A proline in a loop of the bacterial protein GrlR lies at the centre of the site considered here, and several side chains of a nanobody (VHH) gather around its ring. All structures and effects on binding described below come from computational prediction, not from experiment.

Target sequence: MLKGIYHVHFAANNNNFGEGLVVVDEGHVNGGDYGYLYQGRFDYYGNDIKATIEVKHYNGPPNSVIGPLKEFTLNLSGETTGDRFEIAGGIMNIPNMSIKISGKKVADLFE

Starting nanobody: EVQLVESGGGLVQAGGSLRLSCVASGITDGLGLMAWYRQPPGNERDWVATIAGSYIEYADSVKGRFTVSRDNAKNTLYLQMNSLEPEDTATYYCWDNQNQIWGQGTLVTVSS

Predicted complex (target, then binder):
Amino acid sequence: MLKGIYHVHFAANNNNFGEGLVVVDEGHVNGGDYGYLYQGRFDYYGNDIKATIEVKHYNGPPNSVIGPLKEFTLNLSGETTGDRFEIAGGIMNIPNMSIKISGKKVADLFE
Amino acid sequence: EVQLVESGGGLVQAGGSLRLSCVASGITDGLGLMAWYRQPPGNERDWVATIAGSYIEYADSVKGRFTVSRDNAKNTLYLQMNSLEPEDTATYYCWDNQNQIWGQGTLVTVSS
Repeated sequence: MLKGIYHVHFAANNNNFGEGLVVVDEGHVNGGDYGYLYQGRFDYYGNDIKATIEVKHYNGPPNSVIGPLKEFTLNLSGETTGDRFEIAGGIMNIPNMSIKISGKKVADLFE
Repeated sequence: EVQLVESGGGLVQAGGSLRLSCVASGITDGLGLMAWYRQPPGNERDWVATIAGSYIEYADSVKGRFTVSRDNAKNTLYLQMNSLEPEDTATYYCWDNQNQIWGQGTLVTVSS
């Protein structure tokens, strides 16, 4: 199971890219970037994972990697490998948009 | 090649209304996620509204006064602007998110 602080990169099928940080602990995901909060969960199936991530605008212009949206939900699937994960999927209720996300652990959680 | 052409801008008195159009050409699969932006004189381009399927959202400054809509048969995006204020003076741009393309813009001037 993933645990720690992860640096994430996003690539959308509109050729936009972004990055942020997430904290992953006990299947819970909390993080953000300068404009958006990310909150949700990972569900594990061996090395396979599914993610449901709510993304909410909180600061600056609403310029997400998938477009000018204030709030949306990502439904993603993929796999974990050591300190890394690769997930991809779509946006709930928004057709023809997809996103790929890669993550790498950059720190343990403070205890 | 996808192109976007805005029209319907002009000079209007405060409290008045305008309807902007954005006609998309070269679209093969209908309109995807579309947005309106505006650029006030001497300022950055600001987001106004987004429409994608059933998703519709507005910037707080225009919510309740502006309405975005689309006519998929004509590949046309609309912005109905009511209760216009001098602060709404800007060049308005149509944005096609899937193709990452701007229109050329249409100027709206709201006088007091």

Residues are numbered sequentially along each chain, not by an antibody scheme. At the outset, nanobody Leu33, Tyr37, Trp47 and Trp95 lie against that proline, target Pro68, and nanobody Asp60 forms a salt bridge with target Lys70. Each step makes substitutions in the working design, the best nanobody so far, and is judged against it.

## Step 1: Leu33Tyr and Ser54Thr

Leu33, in CDR1, rests on target Pro68 and Leu69, while Ser54, in CDR2, has no lasting contact. With both replaced, predicted affinity decreases and the starting design is retained. Tyr33 hydrogen-bonds to the backbone of target Ile66 and also reaches Gly67, Ile94 and Met97, and Thr54 grazes target Asn93. These added contacts do not explain the loss.

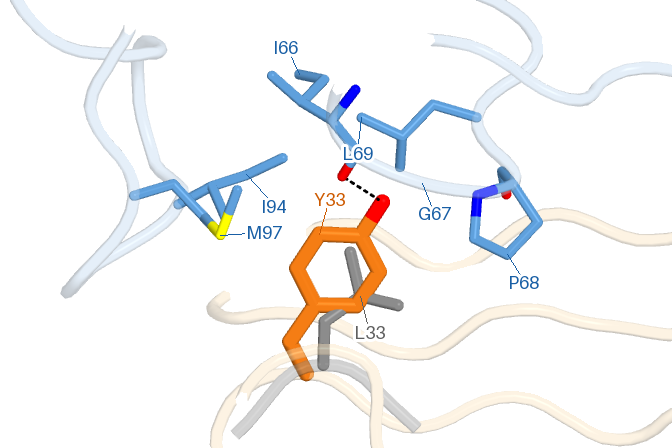
Leu33Tyr beside target Ile66 to Leu69, Ile94 and Met97, with the old side chain gray, the new one orange and target residues blue. Throughout, dashed lines are the polar contacts of just the one model drawn; some don't hold up in repeat predictions, and the text doesn't count them.

## Step 2: Ala35Lys

Ala35 of CDR1 only brushes target Pro68. With lysine here, the modelled interaction gets much weaker, and no reliable pose emerges. A long, charged side chain probably finds neither room nor a partner beside the proline.

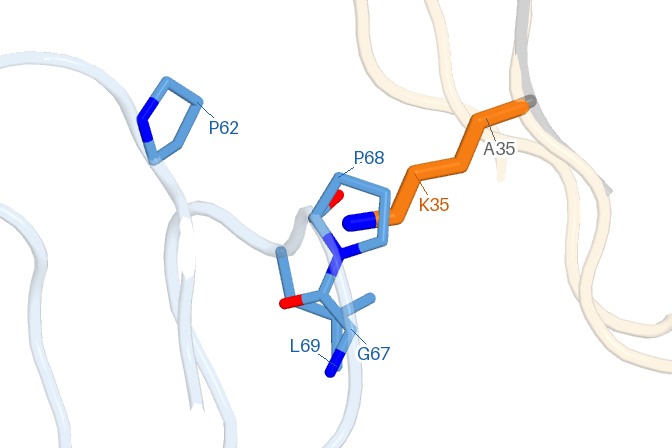
Ala35Lys, overlaid on the earlier pose, near target Pro62, Gly67, Pro68 and Leu69.

## Step 3: Leu33Trp

Tryptophan replaces the leucine lying against target Pro68 and Leu69. The predicted effect is strongly negative, leaving the nanobody's placement uncertain. The rigid indole may be hard to accommodate in this version of the interface.

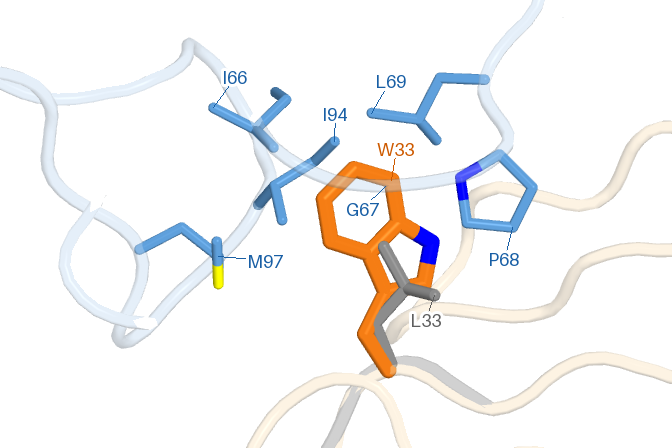
Leu33Trp, overlaid on the earlier pose, with target Ile66 to Leu69, Ile94 and Met97.

## Step 4: Leu33Asp and Asn97Phe

Leu33 supplies nonpolar contact with target Pro68 and Leu69, and Asn97 of CDR3 hydrogen-bonds to the backbone of target Ile66. Predicted affinity decreases sharply, and the complex cannot be modelled with confidence. Aspartate would put a charge against a nonpolar surface, and phenylalanine cannot make the hydrogen bond, so either could be responsible.

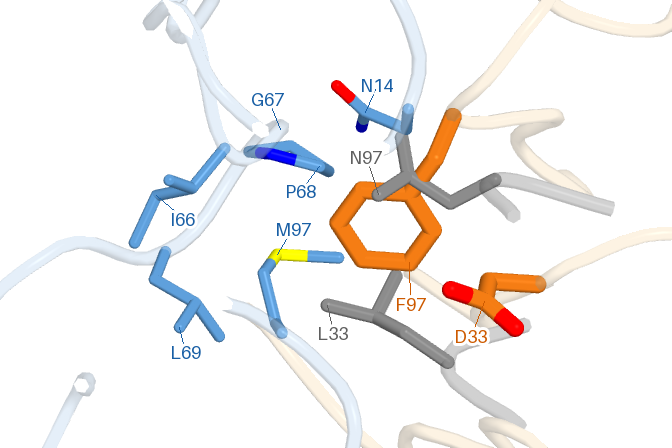
Leu33Asp and Asn97Phe with target Asn14, Ile66 to Leu69 and Met97.

## Step 5: Ser54Thr and Tyr55Lys

Ser54 has no steady partner, whereas its CDR2 neighbour Tyr55 lies on target Leu69 and hydrogen-bonds to the backbone of Lys70. The modelled interaction gets much stronger, and this variant becomes the working design.

Lys55 keeps the Leu69 contact but bonds to the backbone of target Glu71, while Thr54 just reaches target Asn93. Nanobody Thr50 and Glu57 now also meet Leu69, and Glu57 gains its own bond to the Glu71 backbone. A flexible lysine, with a nonpolar stem and a hydrogen-donating tip, may let CDR2 settle closer, although neither substitution is tested alone.

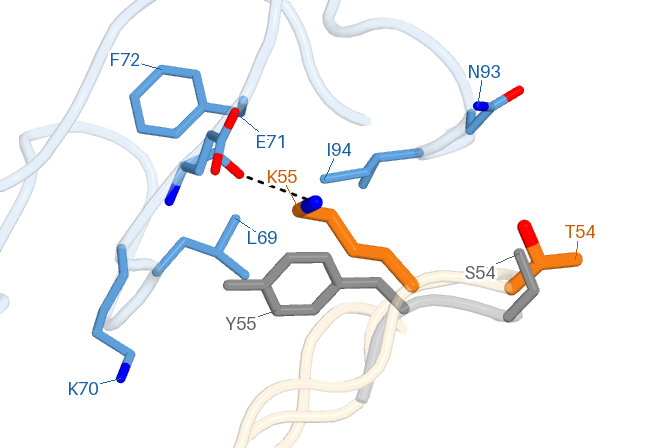
Ser54Thr and Tyr55Lys with target Leu69 to Phe72, Asn93 and Ile94.

## Step 6: Asp29Glu and Gly53Ala

Both positions are peripheral: Asp29 of CDR1 skims target Asn96, and Gly53 of CDR2 skims target Asn93 and Pro95. Predicted affinity is essentially unchanged, and the pair is not adopted. Glu29 has no consistent contact, and the Ala53 methyl group meets Pro95. These changes may be too small to matter, or may cancel.

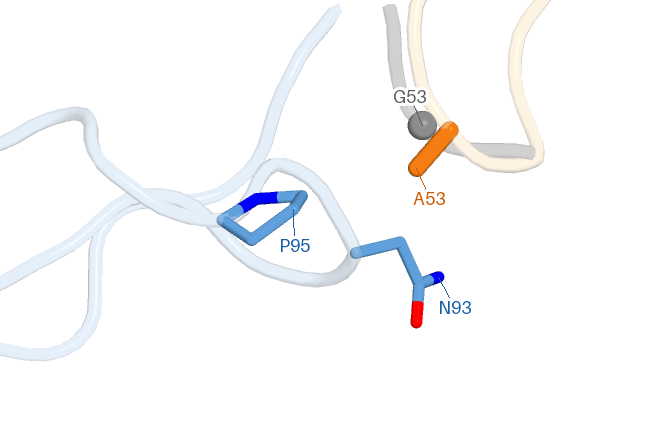
Gly53Ala beside target Asn93 and Pro95.

## Step 7: Leu33Tyr and Gln100Lys

Leu33 still sits on target Pro68 and Leu69, and Gln100 of CDR3 makes only glancing contact with target Asn14 and Asn16. The predicted effect is positive, so both substitutions are carried forward.

Tyr33 bonds to the backbone of target Ile66 and covers Ile66, Gly67, Pro68, Ile94 and Met97. Lys100 lies against target Asn14 and hydrogen-bonds to the Asn14 and Asn15 backbones and to Asn16, a stretch rich in oxygen acceptors for its ammonium group. Nanobody Asn97 gains a bond from its backbone to Asn14, and nanobody Gln98 switches its bond from the backbone of target Asn13 to that of Asn96. Because Tyr33 also appears in the unfavourable step 1, the gain may come from Lys100 or depend on the altered CDR2.

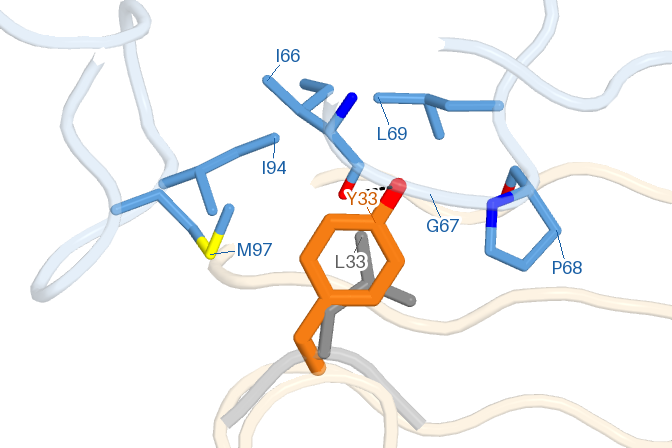
Leu33Tyr among target Ile66 to Leu69, Ile94 and Met97.

## Step 8: Thr50Phe

Thr50 in CDR2 hydrogen-bonds to the backbone of target Pro68 and touches both Pro68 and Leu69. Phenylalanine makes the modelled interaction far weaker, with no dependable pose. It removes the hydroxyl and probably crowds a closely fitted position.

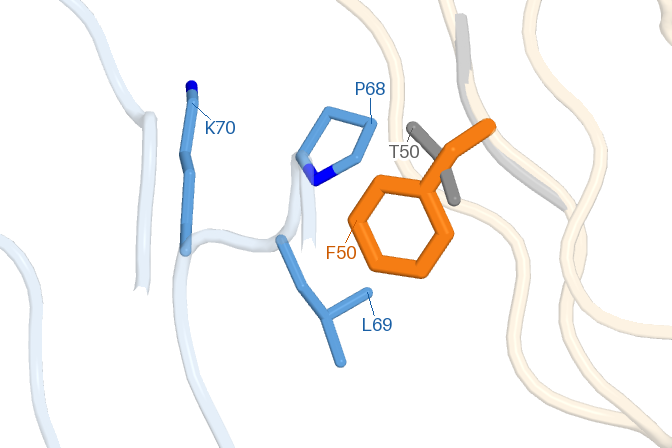
Thr50Phe, overlaid on the earlier pose, with target Pro68, Leu69 and Lys70.

## Step 9: Asn97Asp

Nanobody Asn97 links two target loops, bonding to the Ile66 backbone and, through its own backbone, to Asn14. Despite the similar shape of aspartate, predicted affinity decreases greatly.

Asp97 hydrogen-bonds to Asn14 but no longer to Ile66. Nanobody Thr50 and Trp95 lose their packing on target Pro68, and Tyr33 meets target Leu69 as Lys55 leaves it. The likely cause is that a carboxylate cannot donate a hydrogen bond to a backbone carbonyl as the asparagine amide can.

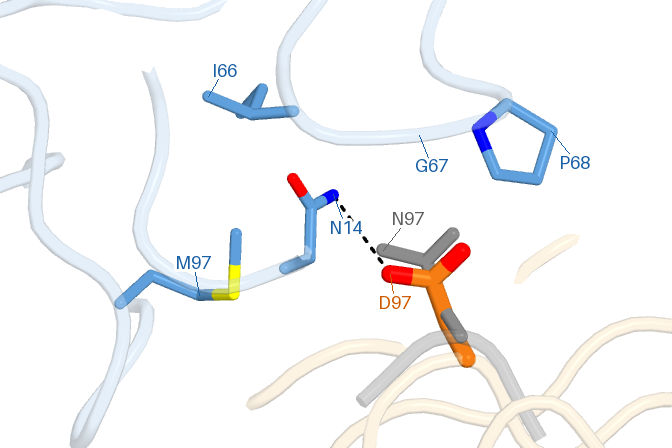
Asn97Asp with target Asn14, Ile66, Gly67, Pro68 and Met97.

## Step 10: Gln98His

Gln98 of CDR3 bonds to the backbone of target Asn96 and leans on target Met97. The predicted effect is about neutral, and glutamine stays. His98 only brushes target Asn14 and Asn96, which suggests that the glutamine's contacts contribute little.

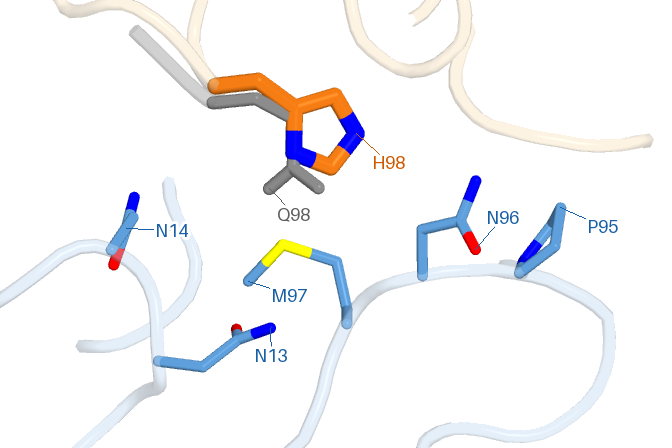
Gln98His near target Asn13, Asn14 and Pro95 to Met97.

## Step 11: Thr54Ser and Lys100Thr

In the working design, Thr54 shares a backbone-to-backbone hydrogen bond with target Asn93, and Lys100 bonds to target Asn14, Asn15 and Asn16. The modelled interaction gets weaker when both are shortened.

Ser54 and Thr100 merely graze Asn93 and Asn14, respectively. Nanobody Asn97 loses its bond to Asn14, and Tyr33 again takes over from Lys55 on target Leu69. Threonine is probably too short to span the asparagines, but Ser54 may share the cost.

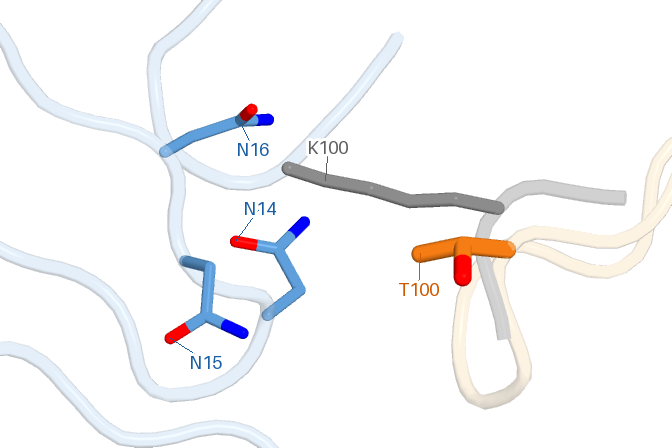
Lys100Thr beside target Asn14, Asn15 and Asn16.

## Step 12: Gln98Met

Methionine replaces the glutamine that bonds to the target Asn96 backbone and touches target Met97. Predicted affinity increases, and Met98 joins the working design.

The new side chain lies against both residues without the hydrogen bond, while nanobody Lys100 loses its packing on target Asn14 but keeps its bonds. A flexible, nonpolar chain plausibly suits the target's methionine better than glutamine or histidine does, and costs less to remove from water.

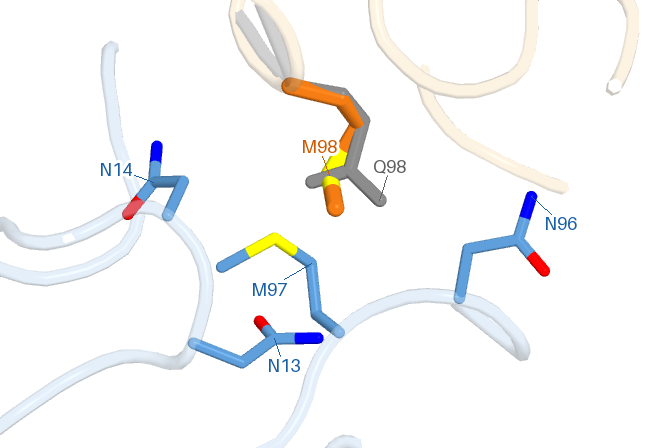
Gln98Met with target Asn13, Asn14, Asn96 and Met97.

## Step 13: Tyr33Trp

Tyr33 bonds to the backbone of target Ile66 and spreads over Ile66 to Pro68, Ile94 and Met97. The predicted effect of tryptophan is negative, and tyrosine is kept.

Trp33 retains the packing and adds target Leu69, but the hydrogen bond disappears and nanobody Thr50 loses touch with Leu69. Together with step 3, this suggests that the indole is an awkward fit, however much surface it covers.

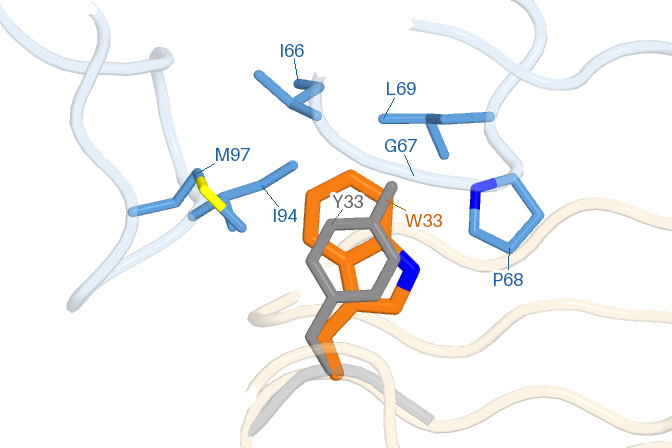
Tyr33Trp among target Ile66 to Leu69, Ile94 and Met97.

## Step 14: Gly53Leu

Gly53 passes lightly over target Asn93, Ile94 and Pro95. Leucine brings a large decrease in predicted affinity, and no convincing pose is found. Although the methyl group in step 6 seems tolerated, a branched side chain may collide with this target loop or distort the CDR2 turn.

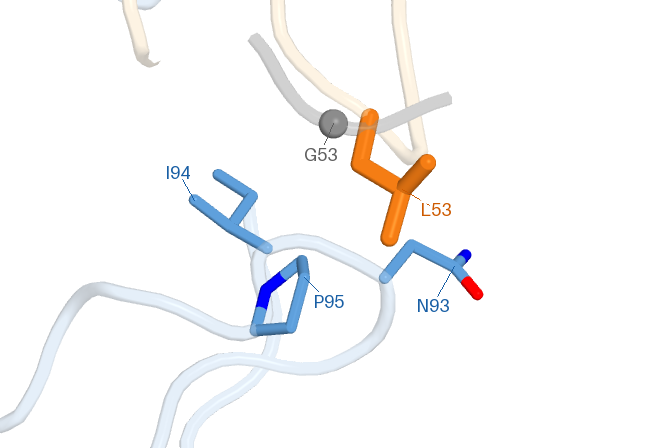
Gly53Leu, overlaid on the earlier pose, beside target Asn93, Ile94 and Pro95.

## Step 15: Thr50Val and Asn97Asp

Nanobody Thr50 and Asn97 bond to the target backbone at Pro68 and Ile66, respectively, and also contact Leu69 and Asn14, in the same order. The modelled interaction gets far weaker, and the binding mode is unresolved. Both replacements preserve shape while removing a hydrogen-bond donor. Asp97 alone is very damaging in step 9, so the cost of Val50 remains unknown.

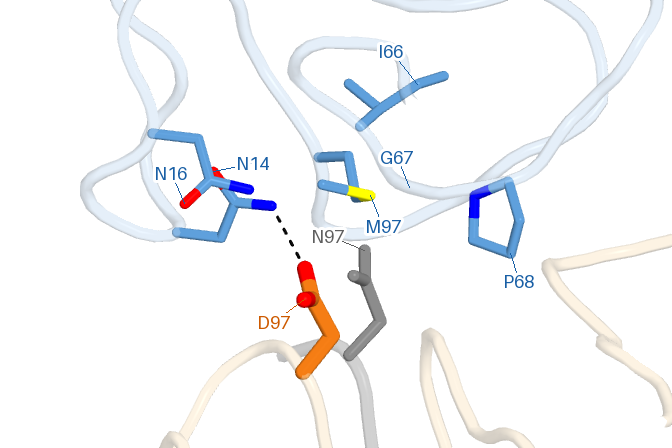
Asn97Asp with target Asn14, Asn16, Ile66 to Pro68 and Met97.

## Step 16: Glu57Tyr and Asn97Phe

Glu57 of CDR2 lies along target Leu69 and Lys70 and bonds to the backbones of Lys70 and Glu71. Nanobody Asn97 bridges target Ile66 and Asn14. The predicted effect is severely negative, with no trustworthy pose. The aromatic rings probably disrupt polar contacts on both sides of target Pro68, though their separate effects cannot be assigned.

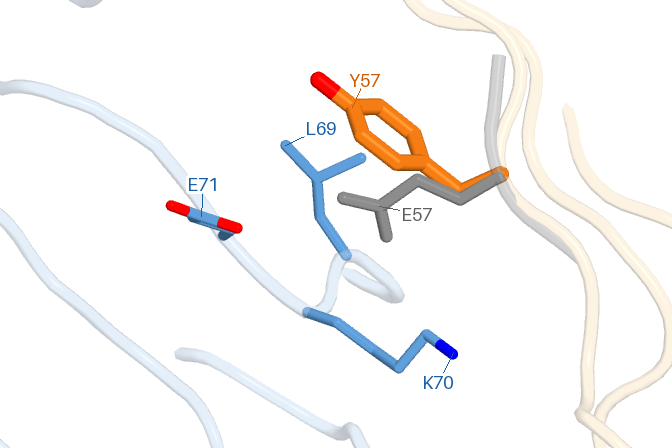
Glu57Tyr, overlaid on the earlier pose, with target Leu69, Lys70 and Glu71.

## Step 17: Gly53Ser and Thr54Tyr

Gly53 skims target Asn93 to Pro95, and Thr54 makes its backbone bond with Asn93. Predicted affinity decreases steeply.

The nanobody shifts, leaving neither new residue with a stable contact. Its Tyr33, Lys55 and Trp95 also lose their packing on target Gly67, Ile94 and Pro68, respectively. The enlarged CDR2 turn may no longer fit beside the Asn93 loop.

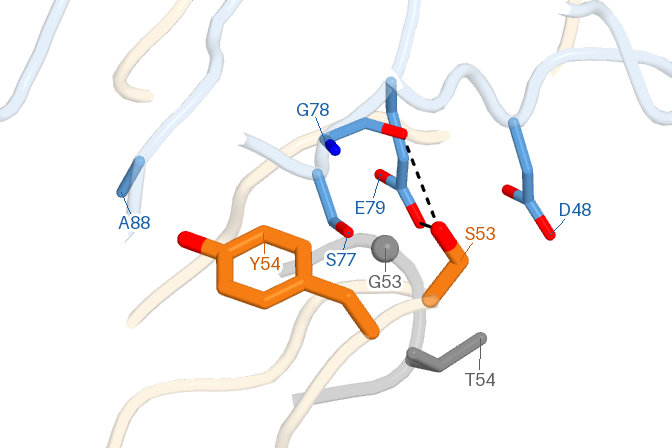
Gly53Ser and Thr54Tyr, with the old binder overlaid on the new pose, near target Asp48, Ser77 to Glu79 and Ala88.

## Step 18: Gly53Ala and Tyr58Trp

Gly53 lies at the edge of target Asn93 to Pro95, and Tyr58 of CDR2 bonds through its backbone to target Lys70. The modelled interaction gets weaker, so the working design stands.

Both new residues keep their predecessors' contacts, and nanobody Tyr33 gains target Leu69. However, Thr54 loses its bond to target Asn93, Lys55 leaves target Ile94, and Trp95 leaves target Pro68. The neutral result in step 6 points tentatively to Trp58, but Ala53 could behave differently in this background.

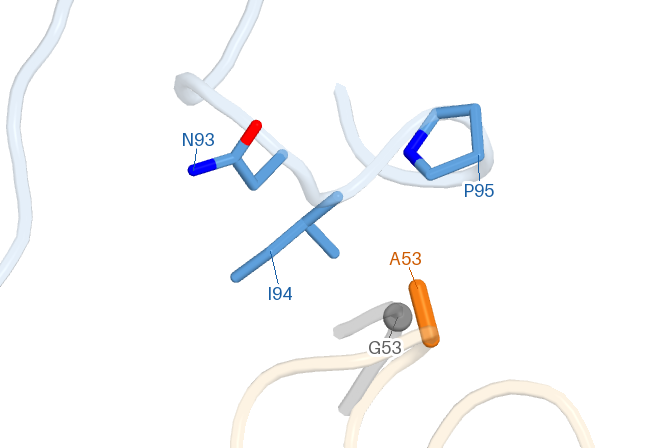
Gly53Ala beside target Asn93, Ile94 and Pro95.

## The resulting design

The best design is that of step 12, carrying Leu33Tyr, Ser54Thr, Tyr55Lys, Gln98Met and Gln100Lys. Its interface is modelled with confidence, and its predicted affinity is much higher than at the start.

Final nanobody: EVQLVESGGGLVQAGGSLRLSCVASGITDGLGYMAWYRQPPGNERDWVATIAGTKIEYADSVKGRFTVSRDNAKNTLYLQMNSLEPEDTATYYCWDNMNKIWGQGTLVTVSS

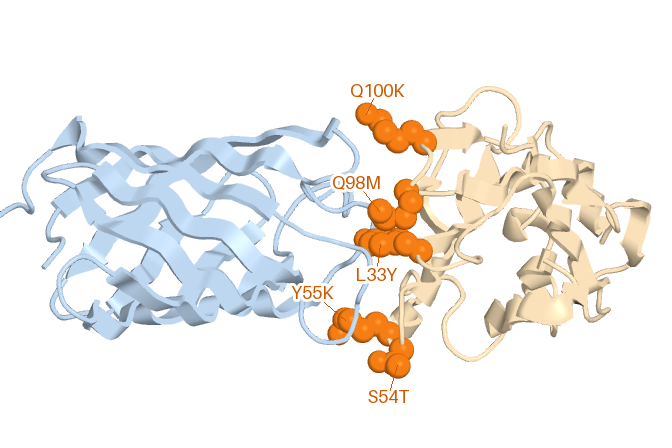
The whole final complex, with the target pale blue, the binder pale orange and side chains that differ from the start as orange spheres.

## What the predictions favour

The predictions favour a binder that encloses target Pro68 with aromatic side chains and hydrogen-bonds to the backbone around it. Nanobody Tyr33, Tyr37, Trp47 and Trp95 supply the enclosure, although Tyr33 appears in a gain only alongside Lys55 and Lys100. Compact donors suit the positions next to that backbone: threonine at 50 for Pro68, and asparagine at 97 for Ile66.

Farther out, long and flexible side chains are favoured. Nanobody Lys55 and Glu57 follow target Leu69 to Glu71, Lys100 reaches target Asn14 to Asn16, and Met98 lies against target Met97, the only improvement traced to a single substitution. Nanobody Asp60 pairs with target Lys70, although nanobody Lys63 leaves a like charge nearby. The CDR2 turn fares best with small residues, Gly53 and Thr54, beside target Asn93.

The predictions argue against tryptophan at nanobody position 33, lysine at 35, phenylalanine at 50, leucine at 53 and aspartate at 97. Added bulk near the central proline tends to be costly, and a wider contact surface alone does not ensure higher predicted affinity.